Q: The target is UDP-2,4-diacetamido-2,4,6-trideoxy-beta-L-altropyranose hydrolase from Butyrivibrio: MGKKIWIKANGNGIIATGHIRRCMTIAQELKSLGAEVEFVLSDEDSANLLQTLSDEEDIQYDARILHTVFSEPMQDIEILEEMIADEKPDFYLMDSYFLKEDYFDVINDIIKKNNLSTKTGFIDDLYKFDYPVDLVVNYDIEIPKDFYSAPHKLLGAKYAPLRKQFEGIDYDVIPIAKRAFLSAGGTDPYHIVGSLLKEVYENDGPCRKIPDFMLFTCDVIVGALFEEDYVKELKELAAKYPAITLHESTPDMAGLMKSCDFAVTAGGTTLYELCAVGVPTVVYSMADNQVEFVKAFDKSGAVKYAGDLREDDRIVQRIVAWGIAAIDNQEFRKKMSDKARKLVDGGGANKIARAILEII

The starting design is a 73-residue minibinder: SSSSFSGLSPAERERERQKLVLILRAYLFVFEPEDMEVMVAQMRKLIRDLKELDPALAKEFSEQVEKLVEEAQ

Predicted starting complex, target first:
């Protein structure tokens, strides 16, 4: 009989999909290692999201709905006390921005009161307090080692829980870059993708118009939340310039990234994915919470930070100039690729799953 | 002497010249003192190649690179 692991996560239009998605990645590895995994969800919205994503990945997860408010986790406690006492899970993994010290204290008291060997884990990226759990996961690039007192700590970018497709990618840095990957994430409020495409194919900038024999192709990710009029603008550009390919759905993202020689993206999950593949990447920031994150990646040598698009009116020209500078500099692109792959190896979800099973 | 360009047609040599000039302009535009050693090495390599195709322009780029080195120190 396998180990019994519960995962607390929620997802909806307010808190987005990230908690469910990263927990599913960990759950998949736990199941492949023989564990019994059940999601503990607050509401029907979270259950519907889990089912939708499970259908897309063709893998099903057991789940239960507590019928509580996702932003009020103390509502869970009476139900959880009964569940923990009756079912005696081996591990309770928690992923929520709404958990406060009192929640963890009560869960720990329930486990102690019932004399259980249940272990607890938390996925953190907020640094709100020293979480009183057995396992802490934080996959930021720069983490103060002494911040957490948990007996088991999985800290650093190598623990980023990426989808299985990003594990073990064999990436080649070719002598001359020919194909670019271009992304902004789920939204592009500043329309930087469109501005970059126009700079490459239409504008005379500080580097002059790129001559036709030097042009590279662009594979552009159209974020799910791009406005309809903006998507129409991008489609018009792609119709005018055959070198542009728009991707509105990309099931094999790792394969697409592997086929590209250079990348441009904002901070976030896409940056971890590009590093795991090893694509030489120029990153920009467009929000306050991105700035320190992308600077830390640049400091490691894994990416090149081009600047913050809100502060630099020449950011588009600077990004394109980096692309031009890197075209036949294989050594530069290879050094960046090698450092990126050492930083994020795509095995983070497996490492987390194995650590959970080792603890219990 | 270098033979990097000796077998190329006039049109092919002009394309190489345009490529080297574009890449040099890009390096100068994105130059950062934190990366000076690597970037300057690359620019000097490109300038050596450009010298075979456009010696006067190679001299202009060389002067710009040396000025940047002096300013960054």
């Amino acid at each position: 009989m396998g180990k019994k692991i519960w995962i607390k996560a929620n997802g909806n239009g307010i808190i987005a999909t990230g908690h469910i998605r990263r927990c599913m990645t960990i759950a998949q590895e736990l199941k492949s290692l023989g564990a019994e995994v059940e999601f503990v969800l607050s509401d029907e919205d979270s259950a519907n999201l889990l089912q939708t994503l499970s259908d897309e990945e063709d893998i099903q997860y057991d789940a239960r709905i507590l019928h509580t408010v996702f932003s009020e986790p103390m509502q869970d406690i009476e139900i959880l006390e009964e569940m923990i006492a009756d079912e005696k899970p081996d591990f309770y993994l928690m992923d929520s921005y709404f958990l406060k010290e009192d929640y963890f204290d009560v869960i720990n008291d329930i486990i102690k009161k019932n004399n259980l060997s249940t272990k607890t884990g938390f996925i953190d990226d907020l640094y709100k307090f020293d979480y009183p759990v057995d396992l802490v996961v934080n996959y930021d690039i720069e983490i103060p080692k002494d911040f957490y007192s948990a007996p088991h700590k999985l800290l650093g970018a190598k623990y980023a829980p990426l989808r299985k497709q990003f594990e073990g990618i064999d990436y080649d840095v070719i002598p001359i870059a020919k194909r670019a990957f271009l992304s902004a994430g789920g939204t592009d409020p500043y329309h930087i993708v469109g501005s970059l495409l126009k700079e490459v194919y239409e504008n005379d900038g500080p580097c002059r118009k790129i001559p036709d024999f030097m042009l590279f192709t662009c594979d552009v990710i159209v974020g799910a939340l791009f406005e309809e009029d903006y998507v129409k603008e991008l489609k018009e550009l792609a119709a005018k310039y055959p070198a542009i390919t728009l991707h509105e759905s990309t099931p094999d993202m790792a394969g697409l990234m592997k086929s590209c020689d250079f990348a441009v993206t904002a901070g976030g999950t896409t940056l971890y994915e590009l590093c795991a593949v090893g694509v030489p990447t120029v990153v920009y920031s467009m929000a306050d919470n991105q700035v320190e994150f992308v600077k830390a990646f640049d400091k490691s040598g894994a990416v090149k930070y081009a600047g913050d698009l809100r502060e630099d009116d020449r950011i588009v020209q600077r990004i394109v100039a980096w692309g031009i500078a890197a075209i036949d500099n294989q050594e530069f692109r290879k050094k960046m690729s090698d450092k990126a792959r050492k930083l994020v190896d795509g095995g983070g979800a497996n490492k987390i799953a194995r650590a959970i099973l080792e603890i219990i | 002497s270098s033979s990097s360009f000796s077998g190329l047609s006039p049109a092919e040599r002009e394309r190489e010249r345009q490529k080297l000039v574009l890449i040099l302009r890009a390096y100068l535009f994105v130059f950062e003192p934190e990366d000076m050693e690597v970037m300057v090495a690359q620019m000097r390599k490109l300038i050596r190649d450009l010298k075979e195709l456009d010696p006067a322009l190679a001299k202009e780029f060389s002067e710009q690179v040396e000025k940047l080195v002096e300013e960054a120190q």

Where do they meet?

A: The binder's first helix lies across a largely nonpolar target patch that includes I210, F213, A321, W322 and I324. The following loop reaches the target's K304, and the second helix sits by its N329. All structures and outcomes here are computed predictions about the interface, not measurements.

Q: What does Q18H do in the first helix?

A: It scores level with the start, which remains the incumbent, the best design so far. Glutamine only grazes target P211 and F213, while histidine rests on I210. The pose shifts, and binder L22 and F29 gain packing as K19 loses its salt bridge to target D328, so gains and losses may cancel.

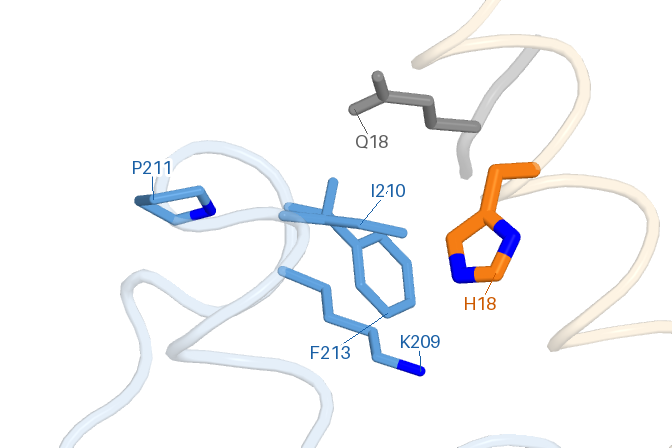
Q18H, with the old side chain gray, the new one orange, and target residues including I210 and F213 blue. In every panel, a dashed line is a polar contact in that particular model; the text goes by what most predictions agree on, which may be fewer bonds.

Q: And R15N+A26L+F29L+V30I, along the same helix?

A: That design scores far below the incumbent. In a shifted pose, N15 loses target F213, L26 loses A325 and I30 loses W322, while L29 trades the ring's packing for a backbone hydrogen bond to R314. The helix probably fits less snugly, though no single replacement can be blamed.

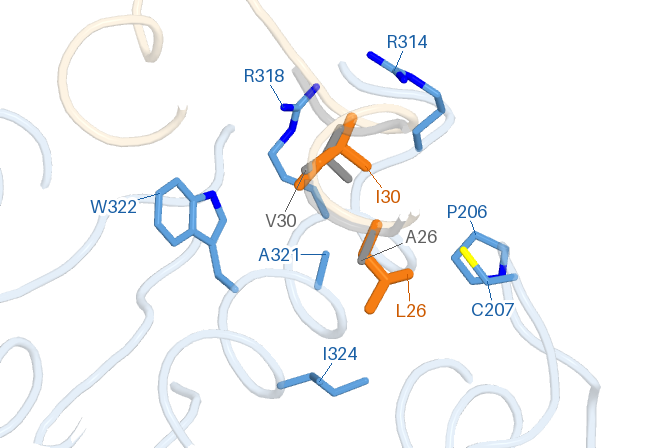
V30I and A26L near target A321, W322 and I324, with the old binder laid onto the new pose.

Q: How about L22Q+F29Y+V30W+Q42T, across both helices?

A: It scores far below, and its placement is too uncertain to read new contacts. Binder L22 normally nestles among target C207, I210, M214 and I324, where a polar amide seems unwelcome. Tryptophan may also overfill the space that binder V30 occupies.

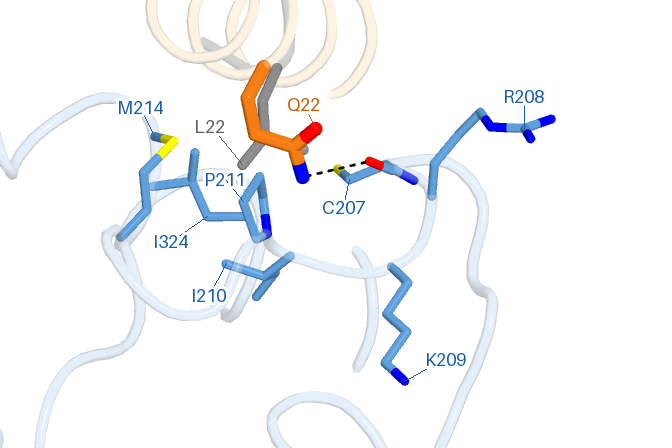
L22Q among target C207, I210, M214 and I324.

Q: What of A26M+Y27L+V30F in the first helix, together with D35E in the loop?

A: This also falls far below, with no reliable pose. In the incumbent, A26 and V30 both press against target A321, so larger side chains might wedge the helices apart.

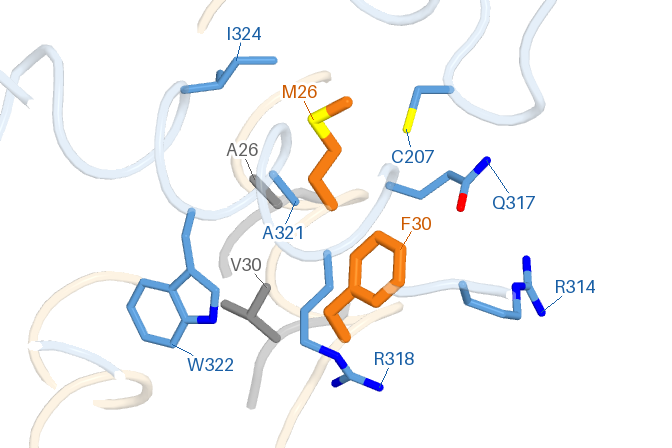
V30F and A26M facing target R318, A321, W322 and I324.

Q: What happens with Y27N alone?

A: It scores above the incumbent and takes its place. Tyrosine hydrogen-bonds to target N329 and the backbone of A325; asparagine keeps only the packing against A325. The pose shifts, bringing binder L22 onto target P206 and F213, and binder F29 onto A321, while the salt bridge to D328 goes. Perhaps the smaller residue lets the first helix settle onto the nonpolar patch.

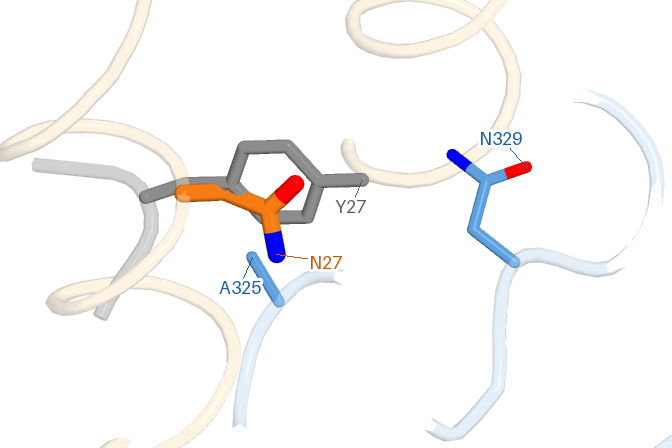
Y27N beside target A325 and N329.

Q: With N27 carried forward, what about A26V+F29N+V30M+E34W?

A: The design lands far below the new incumbent and cannot be placed with confidence. Binder A26, F29 and V30 all touch target A321, so changing them together plausibly spoils that fit, outweighing any relief from removing the loop's E34 charge near target D298.

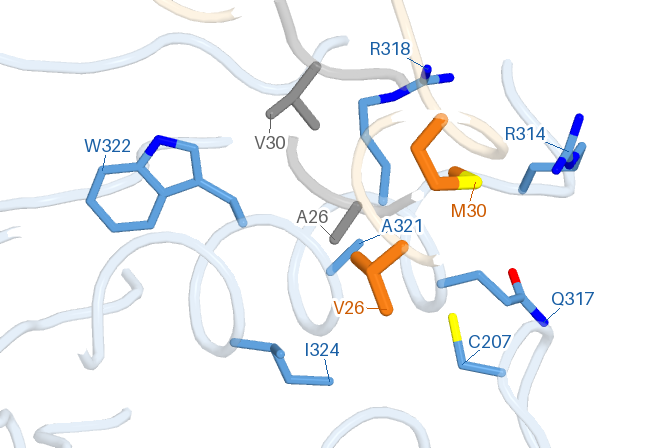
A26V and V30M opposite target A321, W322 and I324.

Q: And M39F, in the second helix?

A: It scores far below. Methionine lies against target W322, whereas phenylalanine finds no lasting contact. A flexible chain may reach where a rigid ring cannot.

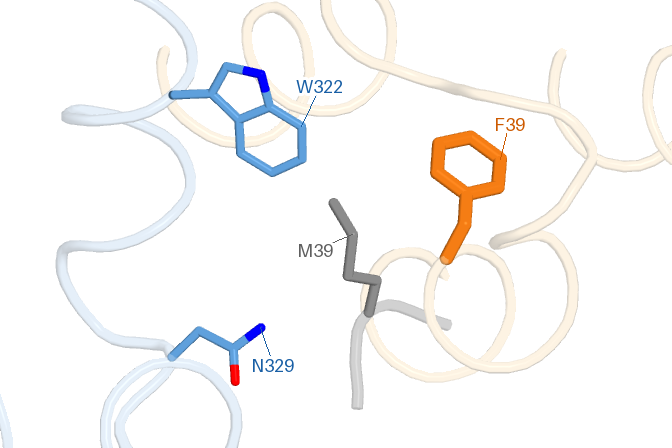
M39F near target W322 and N329.

Q: How does E16Q+K19R+E34L+M39R fare?

A: Below the incumbent. Q16 and L34 remove negative charges near target D212 and D298. However, R19 in the first helix leaves target I210 for M214 and moves its salt bridge from D212 to D328, while R39 lies against target W322 and F332. These contacts look reasonable and do not clearly explain the drop.

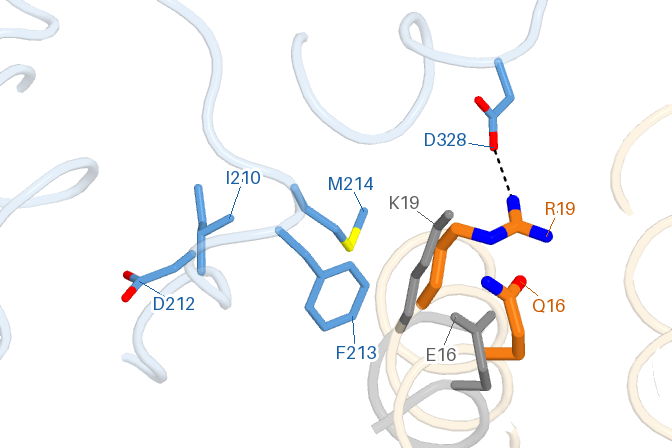
K19R and E16Q with target I210, D212, M214 and D328.

Q: What does F29E do, late in the first helix?

A: The two designs score about level, so F29 stays. The ring rests on target R314, Q317, R318 and A321; glutamate makes only glancing contact, and binder M39 loses its packing against W322. Attraction to the two target arginines might compensate.

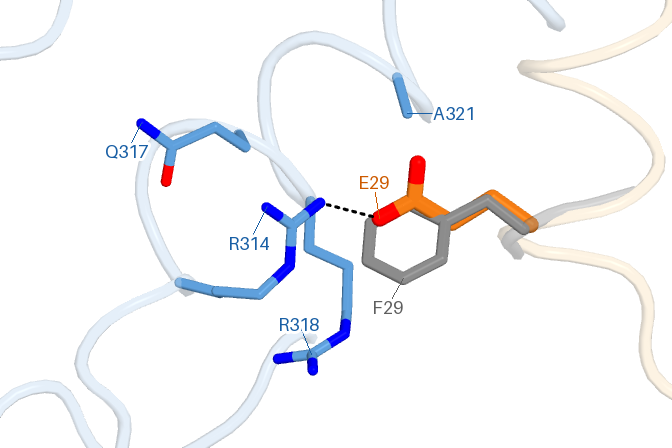
F29E beside target R314, Q317, R318 and A321.

Q: And K19H+I23T+A26G+V38N?

A: That scores far below, without a trustworthy pose. In the incumbent, K19 pairs with target D212, I23 and A26 lean on target I324, and V38 in the second helix meets target E331 and F332. Losing charge and nonpolar surface together is a likely cost, and glycine may loosen the helix.

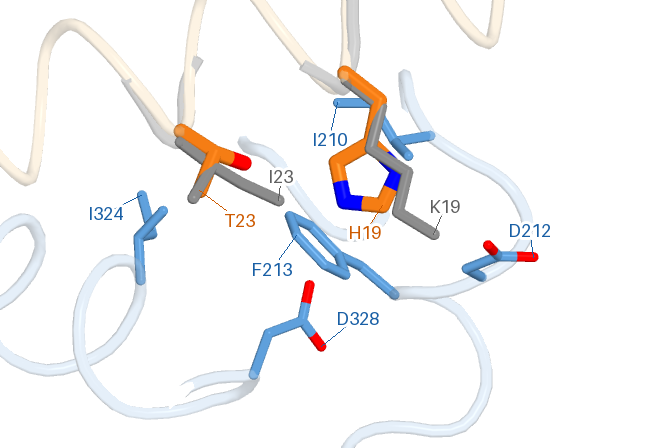
K19H and I23T near target D212, F213 and I324, with the variant laid onto the earlier design's pose.

Q: What about L22N by itself?

A: This one replacement puts the design far below the incumbent. Leucine spans target P206, I210, F213 and I324, while asparagine touches only M214. A shorter, polar side chain apparently cannot fill this greasy hollow.

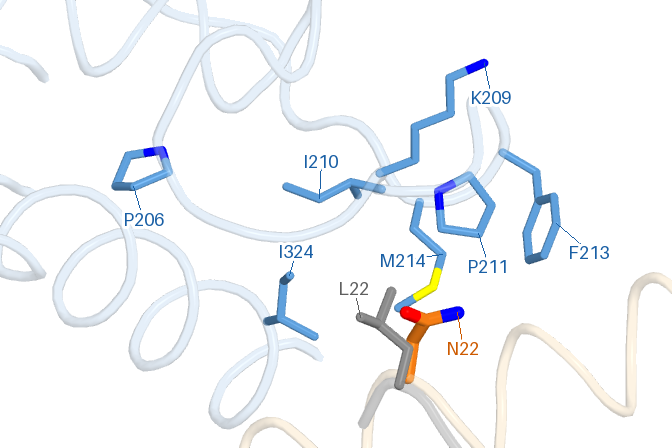
L22N among target P206, I210, F213, M214 and I324.

Q: How does E16D+A26N+E34R+Q42A compare?

A: It scores far below, even though R34 turns a repulsion from target D298 into a salt bridge. A42 loses a hydrogen bond to the backbone of target D328, D16 makes no steady contact, and M39 slips off target W322. N26 puts an amide against the target's nonpolar A321 and I324. Any of these could outweigh the new bridge.

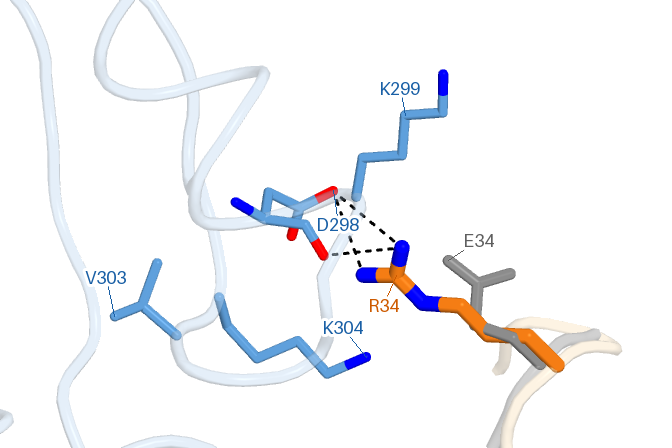
E34R beside target D298 and K304.

Q: And R15Q+E32Q+E37D+V38T?

A: It scores above the incumbent, and all four replacements carry forward. In the loop, Q32 exchanges a salt bridge with target K304 for a hydrogen bond, sheds the repulsion from D298 and rests on W322, which binder M39 now only brushes. In the second helix, D37 pairs with target K335, where glutamate has no steady partner. Q15 and T38 keep their predecessors' contacts. Better charge matching may explain the gain, but no replacement is isolated.

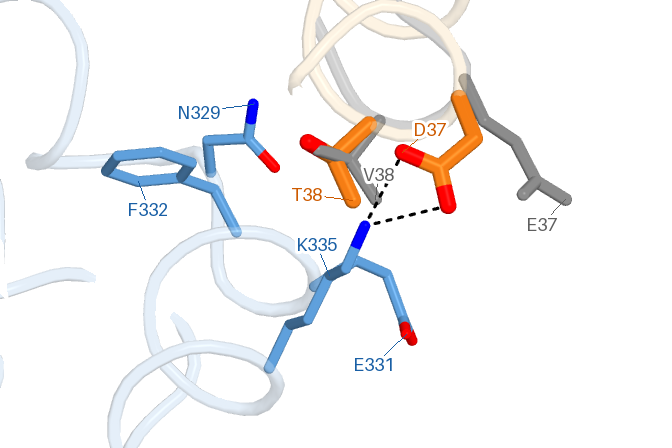
V38T and E37D with target N329, E331, F332 and K335.

Q: From there, what does E16K+K19R+A26I+D35Y do?

A: It drops far below and adopts a different pose. K16 and R19 both pair with target D328, and the bridge to D212 disappears. I26 leaves target I324 for C207 and Q317, while Y35 gives up the loop's salt bridge to target K304. Added bulk and rearranged charges may pull the binder out of register.

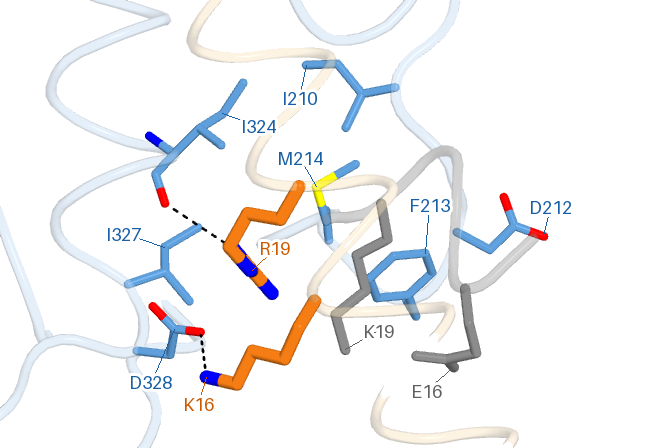
K19R and E16K near target D212, I324 and D328.

Q: What about M39F in this incumbent?

A: It scores below here too. Methionine only skims target W322, A325, N329 and F332, yet with phenylalanine, which holds no contact, binder T38 and Q42 lose hydrogen bonds to target N329 and D328. The ring seems to disturb how the second helix sits.

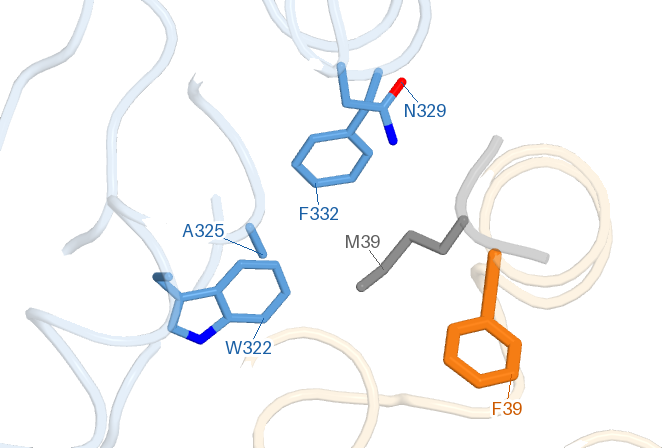
M39F with target W322, A325, N329 and F332.

Q: Which design is best overall?

A: The one with R15Q+Y27N+E32Q+E37D+V38T, which scores far above the start and has a confidently predicted interface: SSSSFSGLSPAEREQERQKLVLILRANLFVFQPEDMDTMVAQMRKLIRDLKELDPALAKEFSEQVEKLVEEAQ

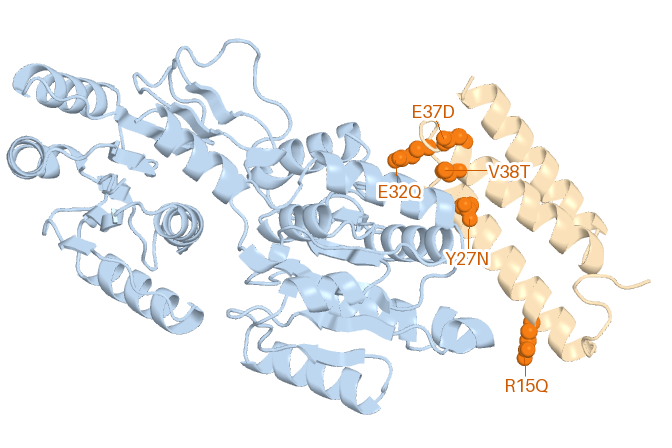
The final complex, with the target pale blue, the binder pale orange and side chains that differ from the start as orange spheres.

Q: So what does this target want from a binder?

A: The predictions favor a nonpolar face on the first helix, with L22 and I23 against target F213 and I324, and compact A26 and V30 around target A321. The evidence is clearest for L22, since the others change only in combinations. Asparagine is preferred to tyrosine at binder position 27, while 29 accepts either phenylalanine or glutamate.

Around that core, they favor matched polar partners: binder K19 with target D212, Q32 and D35 with target K304, D37 with target K335, and T38 and Q42 along target D328 and N329. They argue against a polar residue at 22, phenylalanine at 39 and, less certainly, extra bulk at 26 or 30.